User: How does a small helical binder grip a site where exposed leucines, which prefer burial, sit among acidic side chains, which prefer water or a polar partner? My target is a VapC family toxin from a type II toxin-antitoxin system of a Chloroflexota bacterium.

Target: MNRQPAVFVDSVYQIATYDLLDQWSEAAERLTDVFTSRPLVTTDGVFGEFLAHCSRFRPSRRRGAVQYVQELRSSQRIEVVELTSDLVNEGLAAYAGEFLYSRLSLHDCVSILVMRKRGITDALTADREFSLAGINVLMQAPTARS

Starting binder: GSEEQNREAARQLRSIRDSLKALEADPGAPFESRMSRFNEIMGRLRKVAKEIRHAKPPISKEVRAFFYQVLLYAHRLHAEIIRAHQ

Predicted complex (target, then binder):
């Protein structure tokens, strides 16, 4: 079997998929084929960012968000990369080095390093600054309403 | 949203919730059938979501809260359908 190129799943995509009222919800829907057909990679840092977004929710929605994360973490199609101390240290170095003049967060830097280690160039995200690292940002801005 | 838009969204959400309840009550049906039914219901929920996102003036806080209750229910049922198959 020839290797299928993997895609990195960012928190922006997870939010847009989980919360159908999010401004990026339609962009996420248009990428369902990518999400369902290609190998997926993410990190627990991305889940942390997703849940941080959900911290503004009422308790019942917070429990649902955790259940959603646990489903993704158990999926055979999704590789969840461990945030080892070495990886975080590499992220800190990138944050203060290569990405010094960006707005990329530590988690973004770690995500980019994971993508590089895995040869991944496509990301399910709307964060355009990933393109500074040569990453294809797959989520497109919403089209004008009719 | 106008008063009519809010009432219509609420009606659609009640119908979707009832469809989710009916699906949940039929756990012995084949997985593929349950997933197909679930996906149809989610398509209806996405349509309501689009109406809510685009409504001017905004849909009421009460209807948006109800939307999230139905959405949460859908997510829980999806997880259960997947877990029951594995």
């Amino acid at each position: 079997m020839n290797r299928q190129p993997a895609v990195f799943v960012d928190s922006v995509y997870q939010i847009a998929t989980y919360d159908l009222l999010d401004q990026w919800s339609e962009a996420a829907e248009r990428l369902t084929d990518v999400f369902t057909s290609r190998p997926l990679v993410t990190t627990d840092g991305v889940f942390g960012e997703f849940l941080a977004h959900c911290s503004r929710f009422r308790p019942s929605r917070r429990r649902g968000a955790v259940q959603y994360v646990q489903e993704l973490r158990s999926s055979q199609r999704i590789e969840v990369v461990e945030l080892t101390s070495d990886l975080v240290n590499e992220g800190l170095a990138a944050y203060a080095g290569e990405f010094l003049y960006s707005r990329l967060s530590l988690h973004d830097c770690v995500s980019i390093l994971v993508m590089r280690k895995r040869g991944i160039t496509d990301a399910l995200t709307a964060d355009r600054e990933f393109s500074l690292a040569g990453i294809n940002v797959l989520m497109q801005a919403p089209t004008a309403r009719s | 949203g106008s008063e009519e838009q809010n009432r219509e969204a609420a009606r659609q959400l009640r119908s979707i919730r009832d469809s989710l309840k009916a699906l949940e009550a039929d756990p012995g049906a084949p997985f593929e059938s349950r997933m197909s039914r679930f996906n149809e219901i989610m398509g209806r929920l996405r349509k309501v979501a689009k109406e809510i996102r685009h409504a001017k003036p905004p849909i009421s806080k009460e209807v948006r809260a109800f939307f999230y209750q139905v959405l949460l229910y859908a997510h829980r049922l999806h997880a259960e359908i997947i877990r029951a198959h594995q």

Advisor: It must cover the greasy surface without stranding the charges. All structures and outcomes here are computed, with no measurement of binding behind them.

The binder's second and third helices surround a target loop carrying Asp19, Leu20 and Leu21. Binder Leu45, Ala49, Ile52, Phe67 and Leu71 cover the leucines, while Arg46 pairs with target Glu29, and Lys50 and Arg53 with target Glu26. This is the initial working design, against which a step's mutations are judged.

User: What happens with serine in place of the binder's Met42, threonine in place of Leu71 and phenylalanine in place of His78?

Advisor: The calculation strongly disfavors them and cannot place the binder reliably. Leu71 rests on target Leu20, which Met42 grazes, so smaller polar replacements may leave it uncovered. His78 only brushes target Glu71.

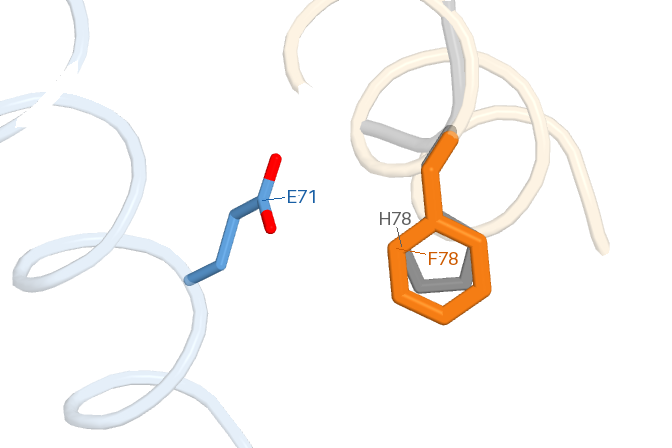
Phenylalanine in place of His78 near target Glu71, overlaid on the earlier pose, with the old side chain gray, the new orange and the target blue. The close-ups each come from a single predicted structure, whose polar contacts are dashed; only those that persist from model to model count as bonds in the text.

User: And serine in place of Ile52, methionine in place of Arg53 and aspartate in place of His54?

Advisor: This is a far poorer predicted binder, with no dependable pose. Ile52 and Arg53 both cover target Leu21, and Arg53 also bonds to target Glu26 and the Leu20 backbone. Methionine can make neither polar link, and aspartate adds negative charge near that glutamate.

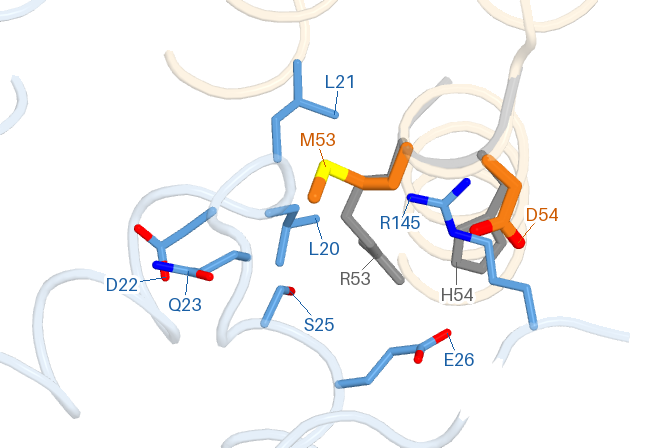
Methionine in place of Arg53 and aspartate in place of His54, overlaid near target Leu20, Leu21 and Glu26.

User: What about valine in place of Ala22, arginine in place of Lys50 and glutamate in place of Leu71?

Advisor: The calculation favors this set, which becomes the working design. Binder Glu71 still lies against target Leu20 and adds a hydrogen bond to its backbone, something leucine's side chain cannot do. That may outweigh the nearby like charge of target Asp19, with which binder Tyr68 loses contact. Arg50 keeps the salt bridge to target Glu26, and Val22 is outside the interface. No mutation can be credited alone.

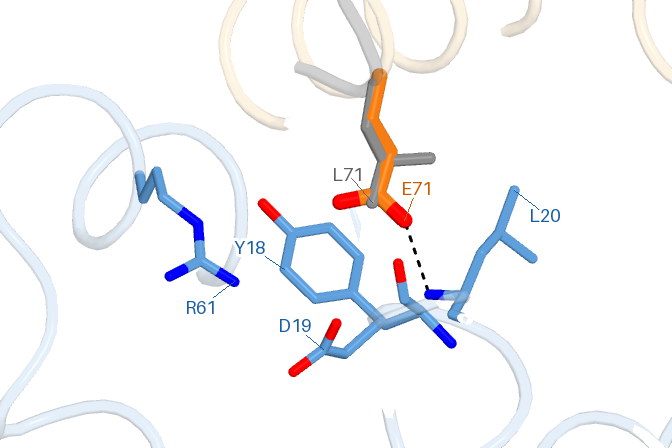
Glutamate in place of Leu71, with target Tyr18, Asp19, Leu20 and Arg61.

User: Suppose we put histidine in place of Leu45, glutamine in place of Leu72 and valine in place of Ile82?

Advisor: Predicted binding is much poorer. His45 gives up leucine's contact with target Leu20, Arg46 leaves target Leu20 and Glu29, and Arg50 loses its salt bridge. Gln72 keeps target Ser60 and adds Arg61, but this and other gains apparently cannot compensate. Position 82 stays clear of the target.

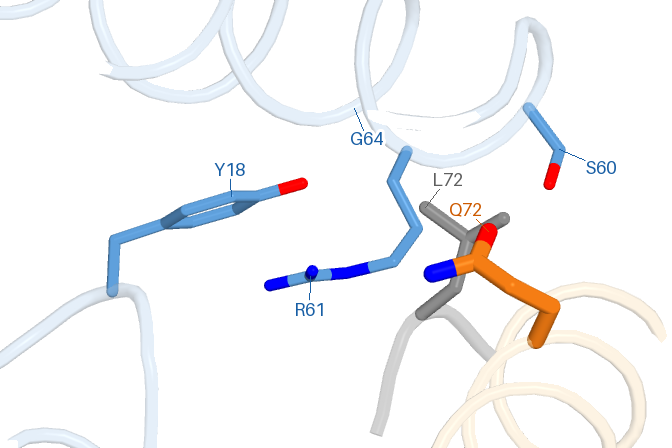
Glutamine in place of Leu72, with target Ser60, Arg61 and Gly64.

User: How about glutamate in place of Arg50, tyrosine in place of Arg53 and phenylalanine in place of Tyr68?

Advisor: They are heavily disfavored, leaving the placement uncertain. Both salt bridges to target Glu26 become impossible, and Glu50 would probably repel it. Phenylalanine keeps the ring that meets target Leu21 and Arg61, making it the mildest change chemically.

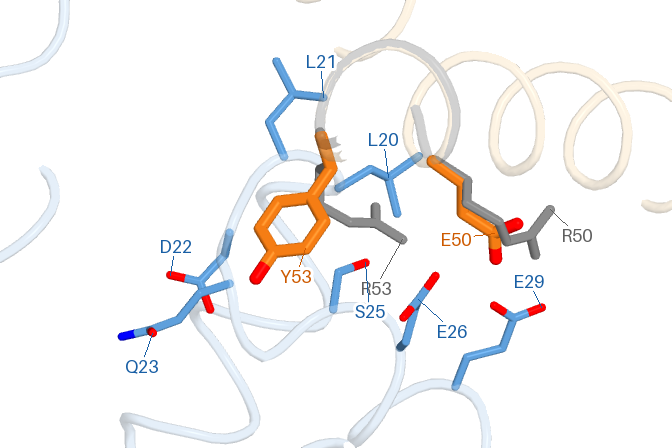
Tyrosine in place of Arg53 and glutamate in place of Arg50, overlaid near target Leu21, Glu26 and Glu29.

User: Or asparagine in place of Arg50, tryptophan in place of Phe67 and asparagine in place of Arg76?

Advisor: The result is a much poorer predicted binder whose position is unresolved. Asn50 has no charge to offer target Glu26, and tryptophan may not fit where Phe67 meets both target leucines. Arg76 has little contact to lose.

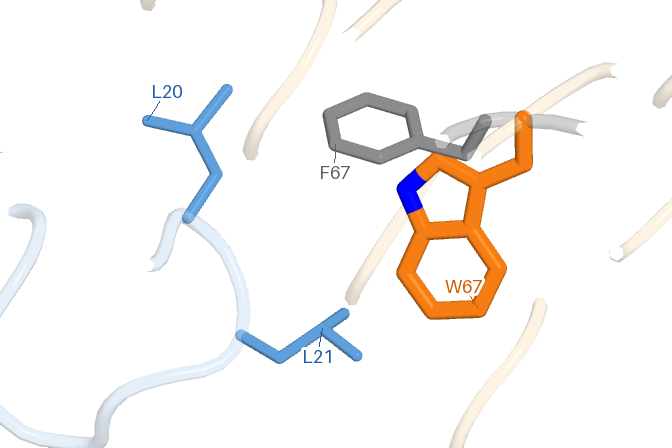
Tryptophan in place of Phe67, with target Leu20 and Leu21.

User: What follows from glycine in place of Ala49, phenylalanine in place of Arg53 and arginine in place of His75?

Advisor: The calculation disfavors them by a wide margin. Gly49 loses target Leu20. Phe53 and Arg75 still touch target Leu21 and Tyr18 respectively, but both backbone hydrogen bonds go, as do the salt bridges to target Glu26. The binder shifts, suggesting that those polar links help hold it in register.

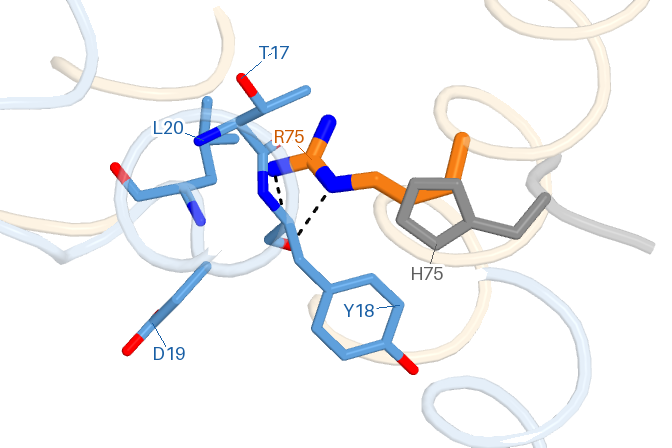
Arginine in place of His75, with target Tyr18, Asp19 and Leu20.

User: And histidine in place of Arg53, leucine in place of Phe67 and methionine in place of Arg76?

Advisor: This too is a far poorer predicted binder. His53 keeps target Leu21 but loses arginine's polar links, and Leu67 holds neither target leucine. Met76 settles against target Gln67 and Glu71, yet the binder slides, taking Ile52 and Tyr68 off target Leu21.

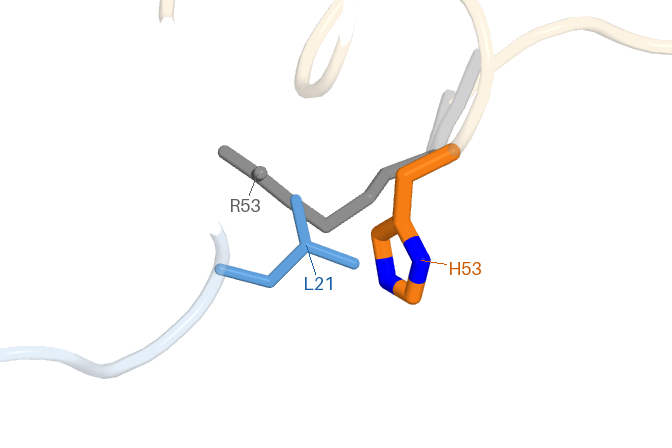
Histidine in place of Arg53 beside target Leu21, with the old binder overlaid on the new pose.

User: What of proline in place of Leu45, tyrosine in place of Arg53 and arginine in place of Ala79?

Advisor: They are strongly disfavored, and no reliable arrangement emerges. Proline probably distorts the helix where Leu45 meets target Leu20, while tyrosine cannot form a salt bridge with target Glu26. Ala79 is only at the rim.

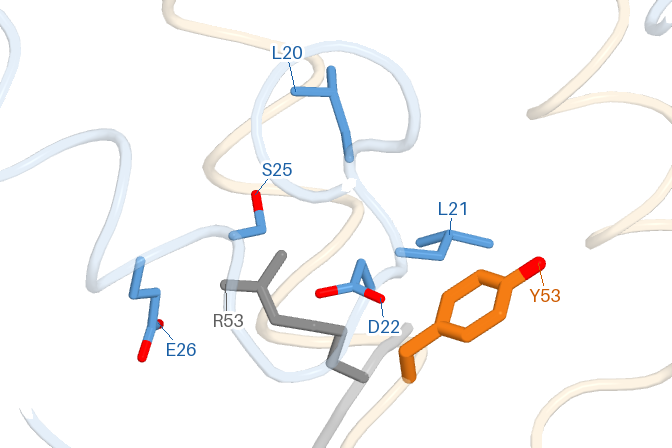
Tyrosine in place of Arg53, overlaid near target Leu20, Leu21 and Glu26.

User: How does it fare with leucine in place of Phe67, glycine in place of Tyr68 and tyrosine in place of Glu71?

Advisor: Predicted binding is far poorer and the docking doubtful. Both rings that cover target Leu21 disappear, and a bulky one replaces the glutamate bonded to the target's Leu20 backbone. Glycine may also loosen the helix.

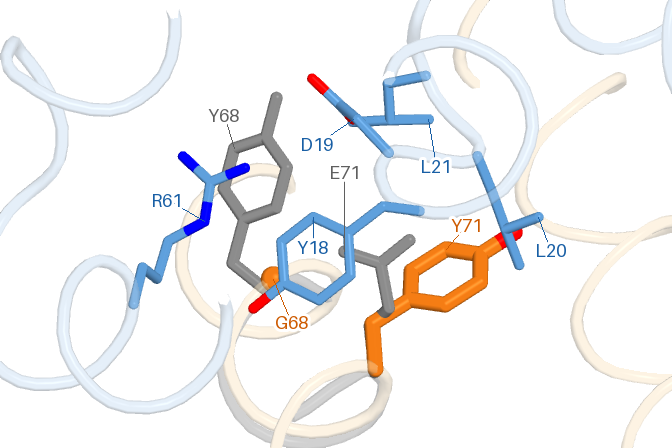
Tyrosine in place of Glu71 and glycine in place of Tyr68, overlaid near target Leu20, Leu21 and Arg61.

User: What about aspartate in place of Ser33 and alanine in place of Lys47?

Advisor: The prediction is essentially unchanged, so the working design stays. Neither position has a steady target contact before or after.

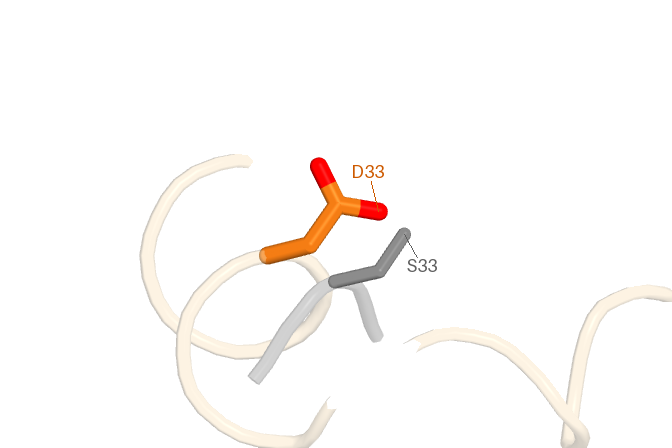
Aspartate in place of Ser33, with no target residue close enough to draw.

User: And leucine in place of Glu71, tyrosine in place of Arg76 and tyrosine in place of Ala79?

Advisor: The calculation sharply disfavors these. Leu71 touches target Leu20 without the backbone hydrogen bond. Tyr76 merely skims target Gln67, Tyr79 leans on target Glu71, and Tyr68 regains target Asp19. The lost backbone bond may matter more than these gains, though the added rings could share the blame.

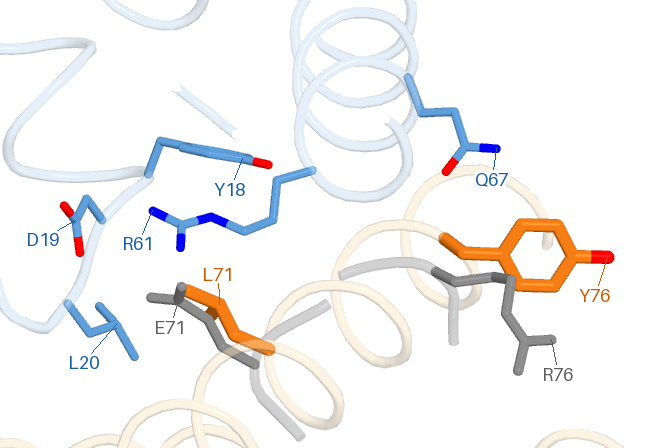
Leucine in place of Glu71 and tyrosine in place of Arg76, with target Asp19, Leu20 and Gln67.

User: Suppose we use tryptophan in place of Phe67 and arginine in place of Glu71?

Advisor: That makes a much poorer predicted binder, with no trustworthy pose. Arginine might seem to suit target Asp19, but it cannot accept a backbone hydrogen bond as glutamate can. Both larger side chains may also crowd target Leu20.

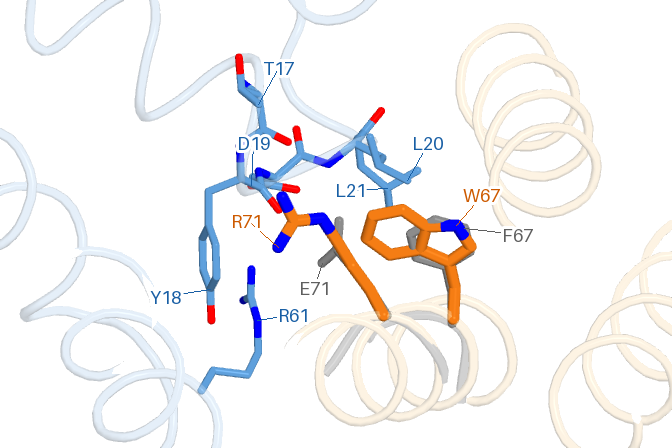
Arginine in place of Glu71 and tryptophan in place of Phe67, overlaid near target Asp19, Leu20 and Leu21.

User: What about tyrosine in place of Ala49, glycine in place of Phe67 and lysine in place of His78?

Advisor: The set is heavily disfavored. Tyr49 reaches both target leucines as Gly67 abandons them, but the binder moves, and Lys78 only grazes the target. Ile52 leaves target Leu21 and Arg53 loses its backbone bond, so a ring supplied from the other helix seems no substitute.

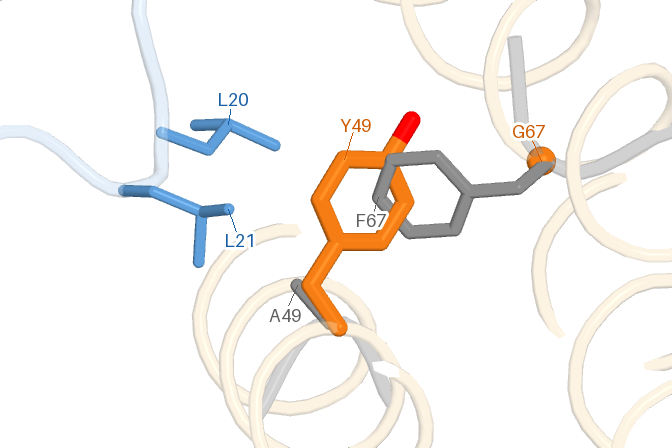
Tyrosine in place of Ala49 and glycine in place of Phe67 near target Leu20 and Leu21, with the old binder overlaid on the new pose.

User: And tyrosine in place of Phe67 with aspartate in place of Glu71?

Advisor: Even this conservative pair is strongly disfavored, with no convincing placement. Tyrosine may force a hydroxyl against the target leucines, and aspartate may fall short of the target's Leu20 backbone while remaining near Asp19's like charge.

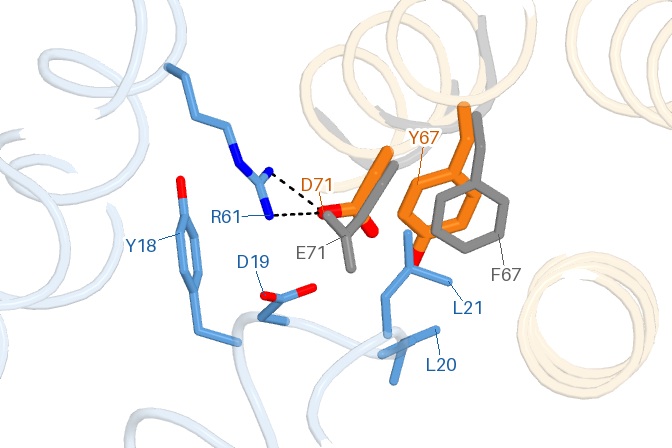
Aspartate in place of Glu71 and tyrosine in place of Phe67, with target Asp19, Leu20 and Leu21.

User: How about arginine in place of Tyr73 and glycine in place of Arg76?

Advisor: This is a better predicted binder and becomes the working design. Position 73 makes no steady target contact, and position 76 still just brushes target Gln67. Tyr68 recovers its hydrogen bond to target Asp19, but that also happens in disfavored variants, so the contacts do not fully explain the gain.

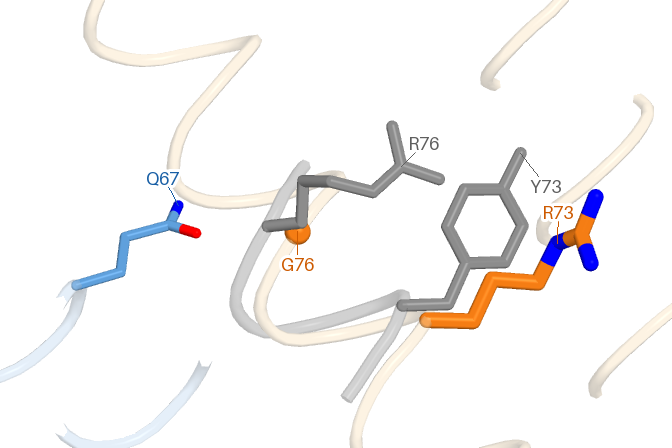
Glycine in place of Arg76 and arginine in place of Tyr73, with target Gln67.

User: What happens with alanine in place of Gln5, aspartate in place of Glu8 and alanine in place of Glu40?

Advisor: The calculation is about neutral, and they are not kept. All three lie outside the interface, although binder His54 picks up target Arg145.

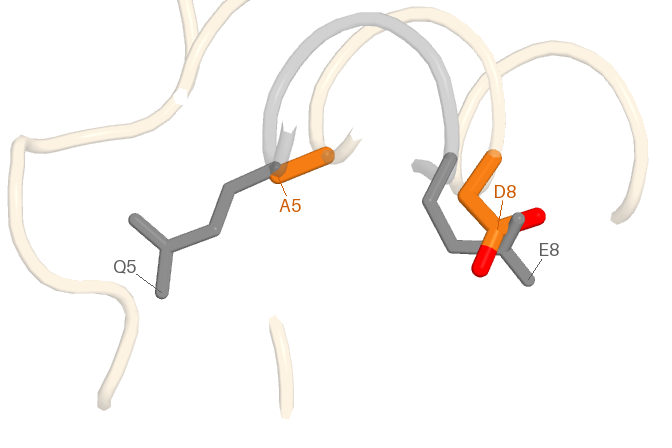
Alanine in place of Gln5 and aspartate in place of Glu8, with no target residue close enough to draw.

User: And isoleucine in place of Lys21 with alanine in place of Lys47?

Advisor: Predicted binding hardly moves, so the working design stands. Neither these binder lysines nor their replacements engage the target.

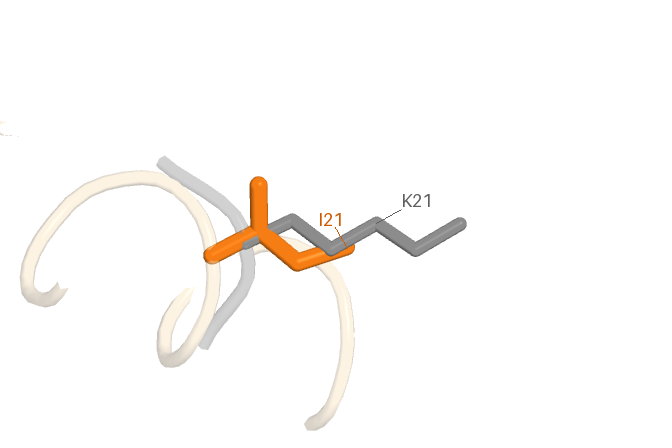
Isoleucine in place of Lys21, with no target residue close enough to draw.

User: What about glutamate in place of Arg7, alanine in place of Asp18 and valine in place of Ile82?

Advisor: They are neither favored nor disfavored, and are left out. The first two remain off the interface. Val82 skims target Glu71, binder His78 hydrogen-bonds to it, and Leu72 gains target Arg61, all without evident benefit.

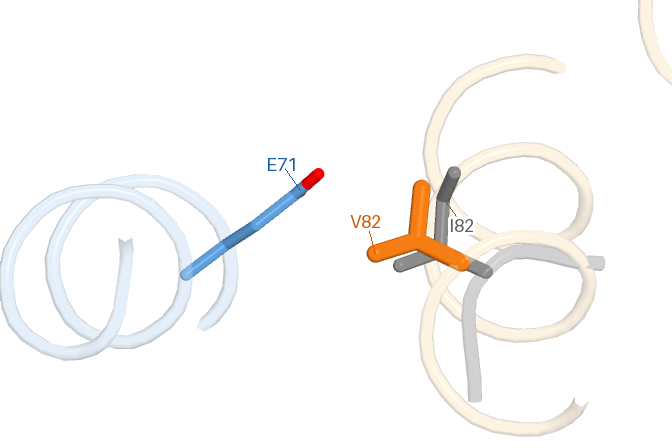
Valine in place of Ile82, with target Glu71.

User: Which design is best overall?

Advisor: The one carrying Val22, Arg50, Glu71, Arg73 and Gly76, a far better predicted binder than the start, with a confidently modelled interface.

Its sequence: GSEEQNREAARQLRSIRDSLKVLEADPGAPFESRMSRFNEIMGRLRKVAREIRHAKPPISKEVRAFFYQVELRAHGLHAEIIRAHQ

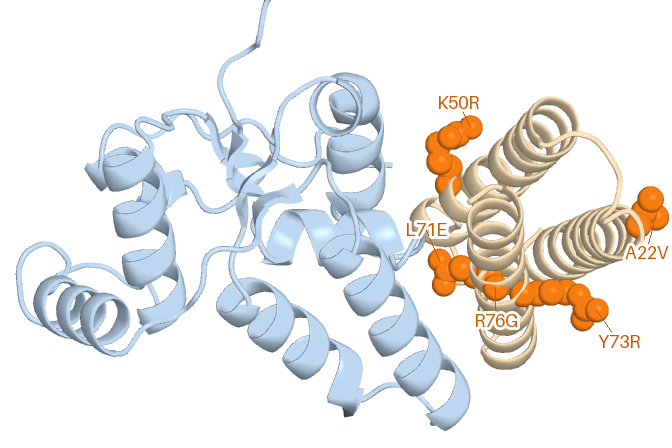
The final complex, with the target pale blue, the binder pale orange and side chains differing from the start as orange spheres.

User: So what does this target want from a binder?

Advisor: The predictions favor a close hydrophobic fit around target Leu20 and Leu21, supplied by binder Leu45, Ala49, Ile52, Phe67 and Tyr68, with Leu72 against target Ser60. They also favor polar side chains that reach the target's backbone: Arg53 and Glu71 to Leu20, and His75 to Tyr18. Binder Tyr68 bonds to target Asp19, and arginines at 46, 50 and 53 face target Glu29 and Glu26, with Arg53 keeping a salt bridge.

Because mutations come in groups, individual roles remain inferences. Still, the predictions argue against removing the positive charge at 50 or 53, resizing Phe67, replacing Glu71, or putting polar or helix-breaking residues into the leucine cover, while positions away from the interface mostly tolerate change.